Let's start with a 79-residue helical minibinder and its target, a transglycosylase-like protein with an SLT domain from Pseudorhodoferax soli.

Here is the target: MYGIALQESQLTIGRTALPYPWTLNVGGRPERHRDAQAARAALRRYLRAGLTNVDCGPMQVNWRWHQDRLQTVERALDPYINLDVGAQLLADLRRTHGDWRLAIQLYHAGNLNTAERRGRAQRYLASVERRLQRHGHTLAAAIAEQSDGPGARRV

And here is the starting design: SDALLIALLIMPPESYLGFLAYIIDKEFPDDPEIRRTARKYIEKVENSETSEEFRERLKKFREYLKSKGLDLDEFFELI

Predicted starting complex, target first:
Amino acid sequence: MYGIALQESQLTIGRTALPYPWTLNVGGRPERHRDAQAARAALRRYLRAGLTNVDCGPMQVNWRWHQDRLQTVERALDPYINLDVGAQLLADLRRTHGDWRLAIQLYHAGNLNTAERRGRAQRYLASVERRLQRHGHTLAAAIAEQSDGPGARRV
Amino acid sequence: SDALLIALLIMPPESYLGFLAYIIDKEFPDDPEIRRTARKYIEKVENSETSEEFRERLKKFREYLKSKGLDLDEFFELI
């Protein structure tokens, strides 16, 4: 039922065949919304109910930890603002920790204080690295170059 | 910037292509043929089995969009 219903819904609505940028994850439960209005209404309802552990939008920016950057429900679910917030968080993590691989892990897991979080973070990083390898592009080399060529040490 | 580049790479692939579909829908609101064609390109990219296939299909997609007046070369270079 679930898989078939999702595929038919995606085909019927047109744009639902692609991931919507108005995605929420509520305590580990993913939710896709047809449009921005529906996603905003759902997020407002969760926040009013005290459910703040919600990942928002394409970059899955967590409301509980980053509401000061997201500011409003509208911004959290604007795809361009959401991407920009995610990039800012990643840049701050890179600046703080000096290593892209660690920054990526922390972006996903929040912290690495438990074995469970370290496991999730490592699987996430491995997934990113596999995608880089499939690309065969300079980004994988650029990340490796930053890790191997510690210009940070020389600077 | 490197941060934006990494952000796009850590975005799940389906979210990234969905984000591109969102951009295309906003840029071509009155041209359903362009939107349909873009979705076909996205499906081909998603179904790639090798890095060469992925890059070739992305290149064709990027060239198609450029031929329609949407130059996302810098965006595609981040992929």

Every structure and binding outcome we'll see is a computer prediction, not a measurement.

The binder lays its first helix along a largely hydrophobic surface. Its Ile6 and Ile10 share the target's Leu90 and Ile104, while its Ala7 and Met11 meet the target's Met59. From the second helix, Phe19 and Tyr22 rest on the target's Pro79 and Tyr80. We'll compare each variant with the parent sequence, meaning the best design so far.

## L9R and A21S

Our first variant, L9R with A21S, is expected to hurt binding. In the parent sequence, Leu9 lies against the target's Leu132 and Leu139, and its backbone hydrogen-bonds to the target's Arg131. Binder Ala21 only grazes the target. The variant cannot be placed reliably. A charge among those leucines is a plausible cause, though the serine may contribute.

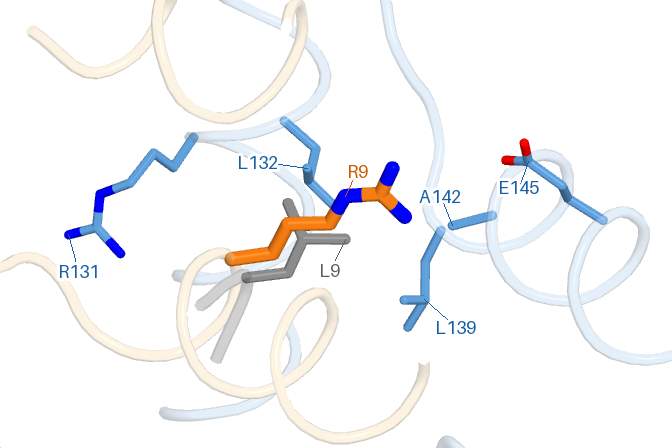
L9R near the target's Arg131, Leu132 and Leu139, with the old side chain gray, the new one orange and target residues blue. Each close-up shows one of several predicted models, with close polar atoms joined by dashes; a bond that most other predictions lack is treated as absent in the text.

## L4H and F19Y

Pairing L4H with F19Y is expected to hurt. The binder's Leu4 and Phe19 both touch the target's Leu83, and Phe19 also reaches the target's Pro79 and Tyr80. Both substitutions bring polar atoms to this greasy patch, perhaps explaining why no dependable binding position emerges.

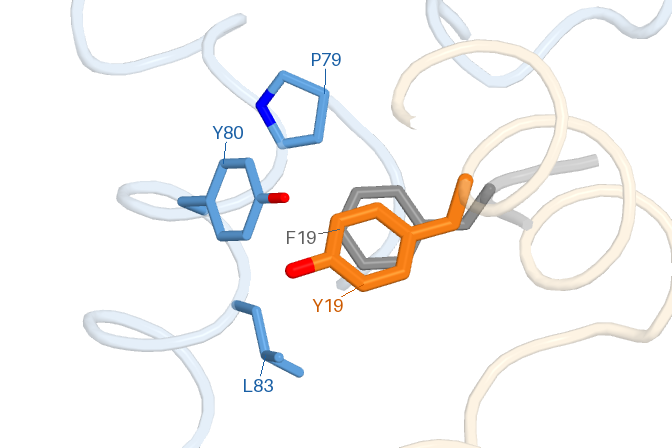
F19Y beside the target's Pro79, Tyr80 and Leu83.

## M11F and Y22F

Next come M11F and Y22F, together expected to hurt. The binder's flexible Met11 fits against the target's Pro58 and Met59, and its Tyr22 against the target's Trp22, Pro79 and Tyr80. One substitution introduces a rigid ring, and the other removes a hydroxyl. The variant's placement is uncertain, so we cannot tell which matters.

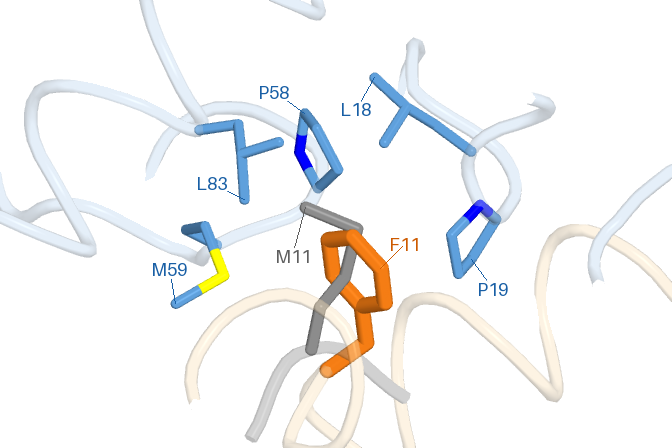
M11F near the target's Pro58, Met59 and Leu83.

## D2E and I79F

D2E with I79F is expected to help. Binder Asp2 rests on the target's Trp100, whereas the longer glutamate brushes its Ile143, Gln146 and Ser147. At the binder's other end, Ile79 makes a backbone hydrogen bond to the target's His135, which phenylalanine only skims.

Those lighter contacts hardly explain a gain. But the binder also shifts, so that its Tyr16 hydrogen-bonds to the target's Arg131 and its Phe19 reaches the target's Pro58. That may be the benefit. We carry both substitutions forward.

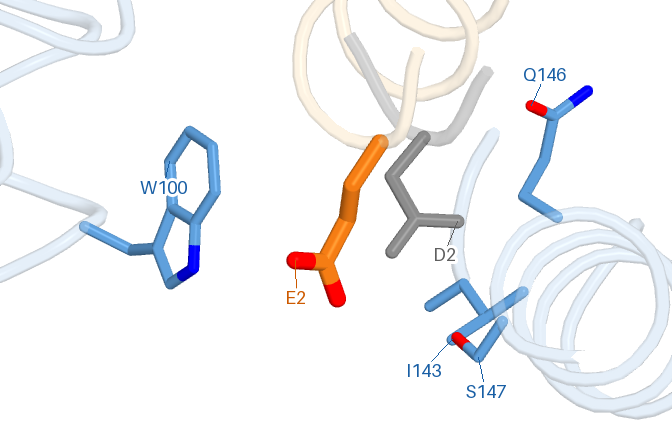
D2E with the target's Trp100, Ile143, Gln146 and Ser147.

## I10V and E46Q

Now take I10V and E46Q, a pair expected to help. In the parent sequence, Ile10 contacts the target's Met59, Leu90 and Val128. The binder moves again, and valine, one carbon smaller, keeps Met59 and Leu90, trades Val128 for Ile104, Tyr107 and Tyr124, and makes a backbone hydrogen bond to Tyr124.

In the binder's third helix, Glu46 leans on the target's Pro19, while neutral glutamine touches that area only lightly. Valine may seat better, but the credit belongs to the pair, and both stay.

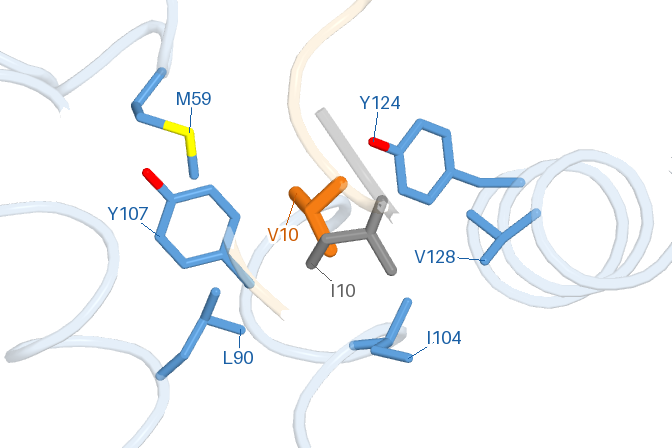
I10V among the target's Met59, Leu90, Ile104, Tyr107, Tyr124 and Val128.

## S15R

On its own, S15R is expected to hurt. Binder Ser15 just reaches the target's Pro58, and arginine presses against it. The binder shifts, bringing its Leu5 and Leu9 onto the target's Leu139 but taking its Val10 off the target's Leu90. My inference is that the long side chain unsettles a more valuable fit.

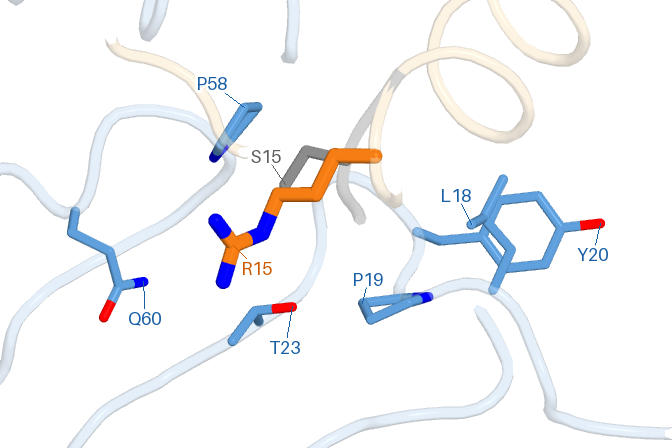
S15R near the target's Leu18, Pro58 and Gln60.

## E2F and F19Y

E2F combined with F19Y is expected to hurt badly. In the current parent sequence, Glu2 lies against the target's Trp100 and hydrogen-bonds to it, a bond phenylalanine's side chain cannot make. Binder Phe19 again acquires a hydroxyl by the target's Pro79 and Tyr80. Either could explain why this variant has no trustworthy placement.

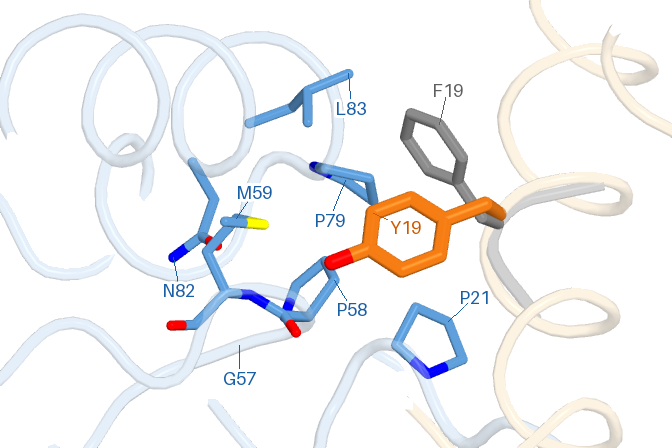
F19Y, with the variant laid onto the earlier design's pose, near the target's Pro58, Pro79 and Leu83.

## V10I and Y22E

With V10I and Y22E, the change is expected to hurt a great deal, and the binder's position becomes unclear. Binder residue 10, amid the target's Met59, Leu90 and Tyr124, regains a carbon. Binder residue 22 swaps its ring for a charge against the target's Pro79 and Tyr80. Since earlier designs accommodate Ile10, I suspect the glutamate more.

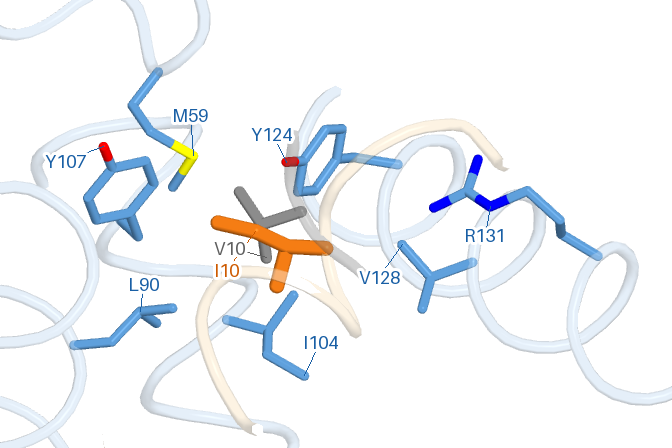
V10I among the target's Met59, Leu90, Ile104 and Tyr124.

## S1G and E14V

The variant carrying S1G and E14V is expected to hurt considerably. Binder Ser1 brushes the target's Gln146, and binder Glu14 rests on the target's Thr16. Neither replacement holds a lasting contact, and the shifted binder's Ile23 leaves the target's Tyr80. Valine may be too short to stand in for glutamate, though the glycine could also matter.

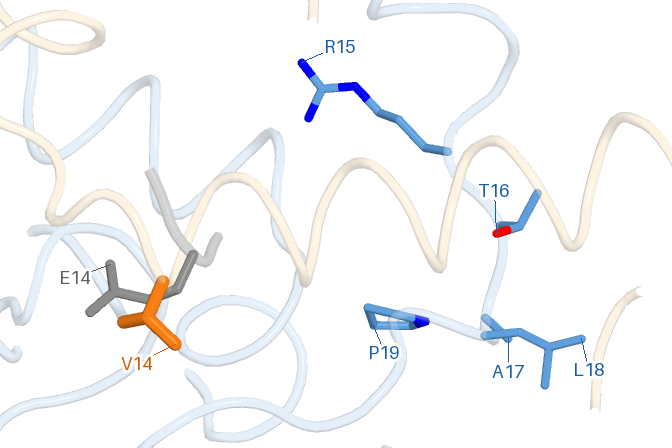
E14V beside the target's Thr16, Ala17 and Leu18.

## P12F and F75V

Together, P12F and F75V are expected to hurt severely, leaving no reliable arrangement. Binder Pro12 sits between the first two helices, in slight contact with the target's Pro58. Binder Phe75 has no persistent target contact. The interface explains little here; losing proline's rigidity or phenylalanine's bulk might disturb the binder's own shape.

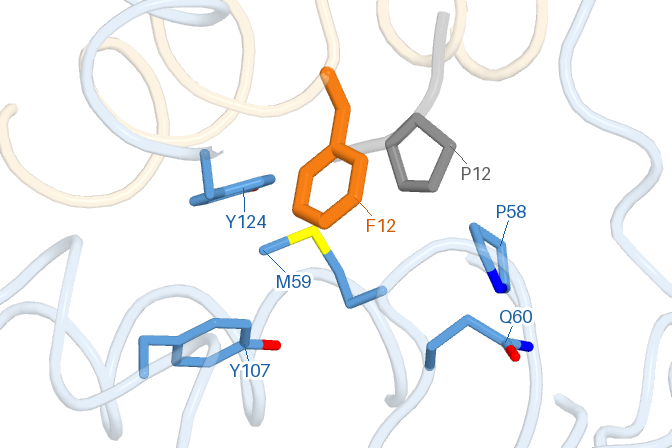
P12F near the target's Pro58, Met59 and Gln60.

## E74K and F75L

E74K and F75L, both in the binder's last helix, are expected to hurt markedly. Glu74 grazes the target's Arg154, which lysine would tend to repel, and that contact disappears. Neither phenylalanine nor leucine at 75 stays in touch with the target. Yet the binder moves, and its Val10 loses the target's Met59, Leu90 and Tyr107. Peripheral changes can apparently reach the center of the interface.

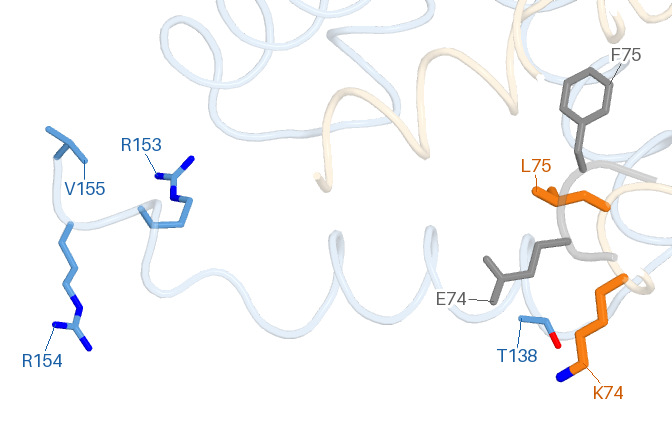
E74K and F75L near the target's Arg153, Arg154 and Val155.

## F19R and I23L

What about F19R with I23L? This is expected to hurt greatly. Binder Phe19 covers the target's Pro79 and Tyr80, and binder Ile23 shares that tyrosine. The variant cannot be positioned with confidence. Leucine merely moves a branch, so putting arginine on this hydrophobic surface seems the likelier problem.

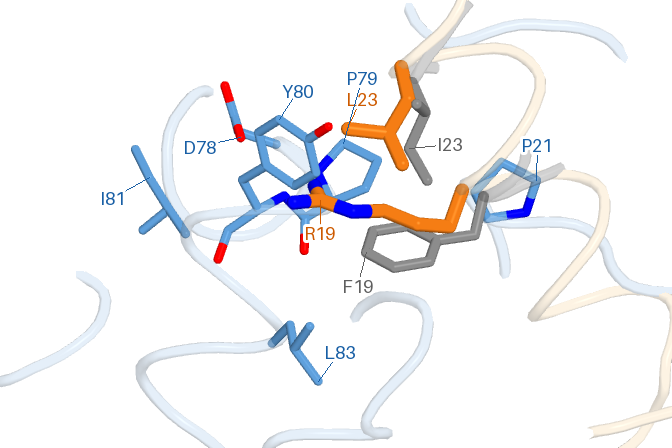
F19R and I23L, with the variant laid onto the earlier design's pose, by the target's Pro79, Tyr80 and Leu83.

## Y22F

Y22F alone is expected to help substantially, and it joins the parent sequence. Without its hydroxyl, the ring keeps the target's Pro79 and Tyr80 and adds the target's Pro21. Nearby, the binder's Glu14 and Gly18 gain backbone-to-backbone hydrogen bonds with the target's Leu18, and its Leu17 meets the target's Ala17.

A less polar ring probably lets this helix settle closer. That casts suspicion on M11F in the earlier pairing, although the parent sequence was different then.

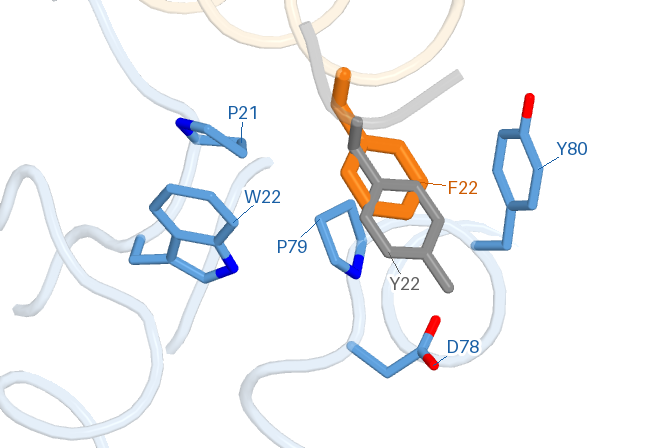
Y22F against the target's Pro21, Pro79 and Tyr80.

## L8F and E43R

Adding L8F and E43R is expected to hurt sharply. Binder Leu8 touches the target's Leu83 and Val155, while phenylalanine keeps only Leu83. Binder residue 43 has no regular target contact with either charge, but the binder's Arg39 loses the target's Tyr20. Poorer fit or the charge reversal could be responsible.

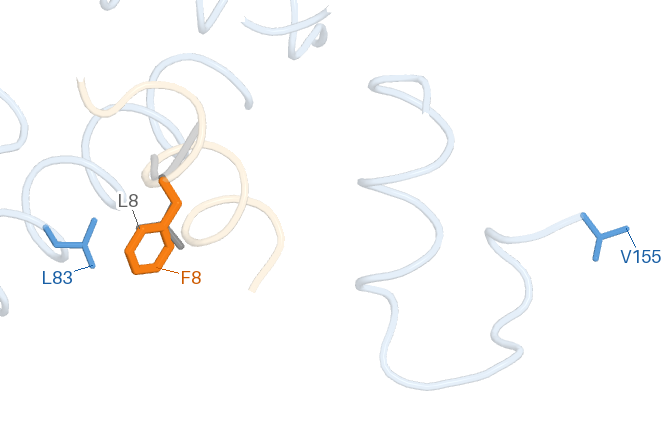
L8F beside the target's Leu83 and Val155.

## E14D and P32E

We turn to E14D with P32E, which is expected to hurt a lot. Binder Glu14 lies on the target's Thr16 and Leu18, bonding to the latter through the backbone. Aspartate only brushes the target's Ile13. The binder's Pro13, Leu17 and Gly18 lose contacts too, while its residue 32 has no stable target contact before or after. The charge at 14 is unchanged, so length may be what counts.

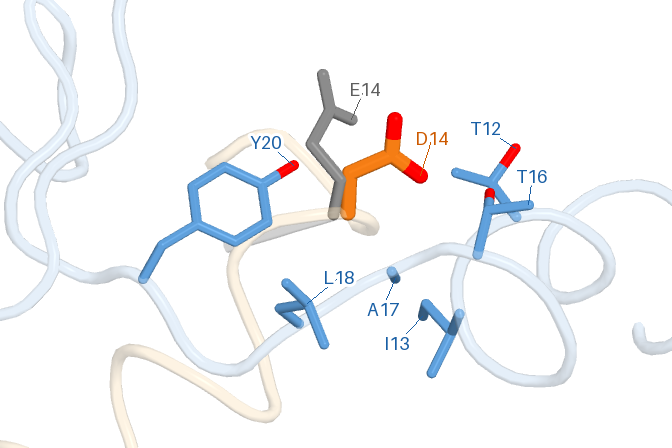
E14D near the target's Ile13, Thr16 and Leu18.

## S15R and R55Q

S15R alongside R55Q is expected to hurt heavily. Where binder Ser15 skims the target's Leu18 and Pro58, arginine hydrogen-bonds to the Pro58 backbone and lies against Pro58 and Gln60. At binder position 55, glutamine keeps arginine's hydrogen bond to the target's Gln10 but loses the close packing.

Despite some gains elsewhere, the binder's Glu2, Leu5 and Ile6 lose the target's Ile143, Ala142 and Leu90, respectively. Both Arg15 variants thus give up Leu90, suggesting that arginine's local contacts cost the first helix its fit.

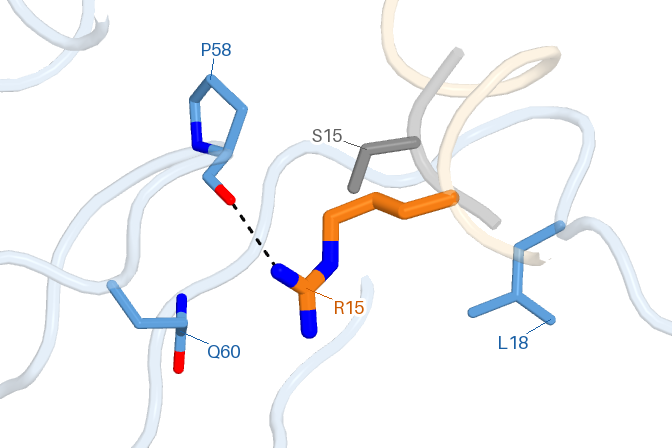
S15R with the target's Leu18, Pro58 and Gln60.

## What this target wants

The best design carries D2E, I10V, Y22F, E46Q and I79F. Its modelled interface is confident, and it is expected to bind far better than the starting design.

Here is its sequence: SEALLIALLVMPPESYLGFLAFIIDKEFPDDPEIRRTARKYIEKVQNSETSEEFRERLKKFREYLKSKGLDLDEFFELF

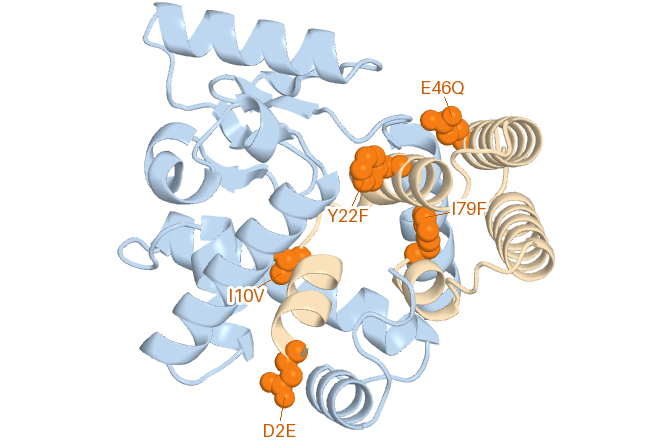
The whole final complex, with the target pale blue, the binder pale orange and the side chains that differ from the start as orange spheres.

The predictions favor an aliphatic face on the binder's first helix, with Ile6 and Val10 against the target's Leu90 and Ile104, supported by the binder's Leu4, Leu8, Leu9 and Met11. On the second helix, they favor phenylalanine at 19 and 22, over the target's Pro79 and Tyr80. Around these patches, they favor the reach of binder Glu2 toward the target's Trp100 and of binder Glu14 toward its Thr16 and Leu18, plus a small residue at binder position 15.

They disfavor charges or hydroxyls on the hydrophobic patches, rings at binder positions 8 and 11, shorter side chains at 14, arginine at 15, and changes to the binder's Pro12 or Phe75. Only Y22F and S15R are tested alone, so the other preferences are inferred from pairs and from the modelled contacts.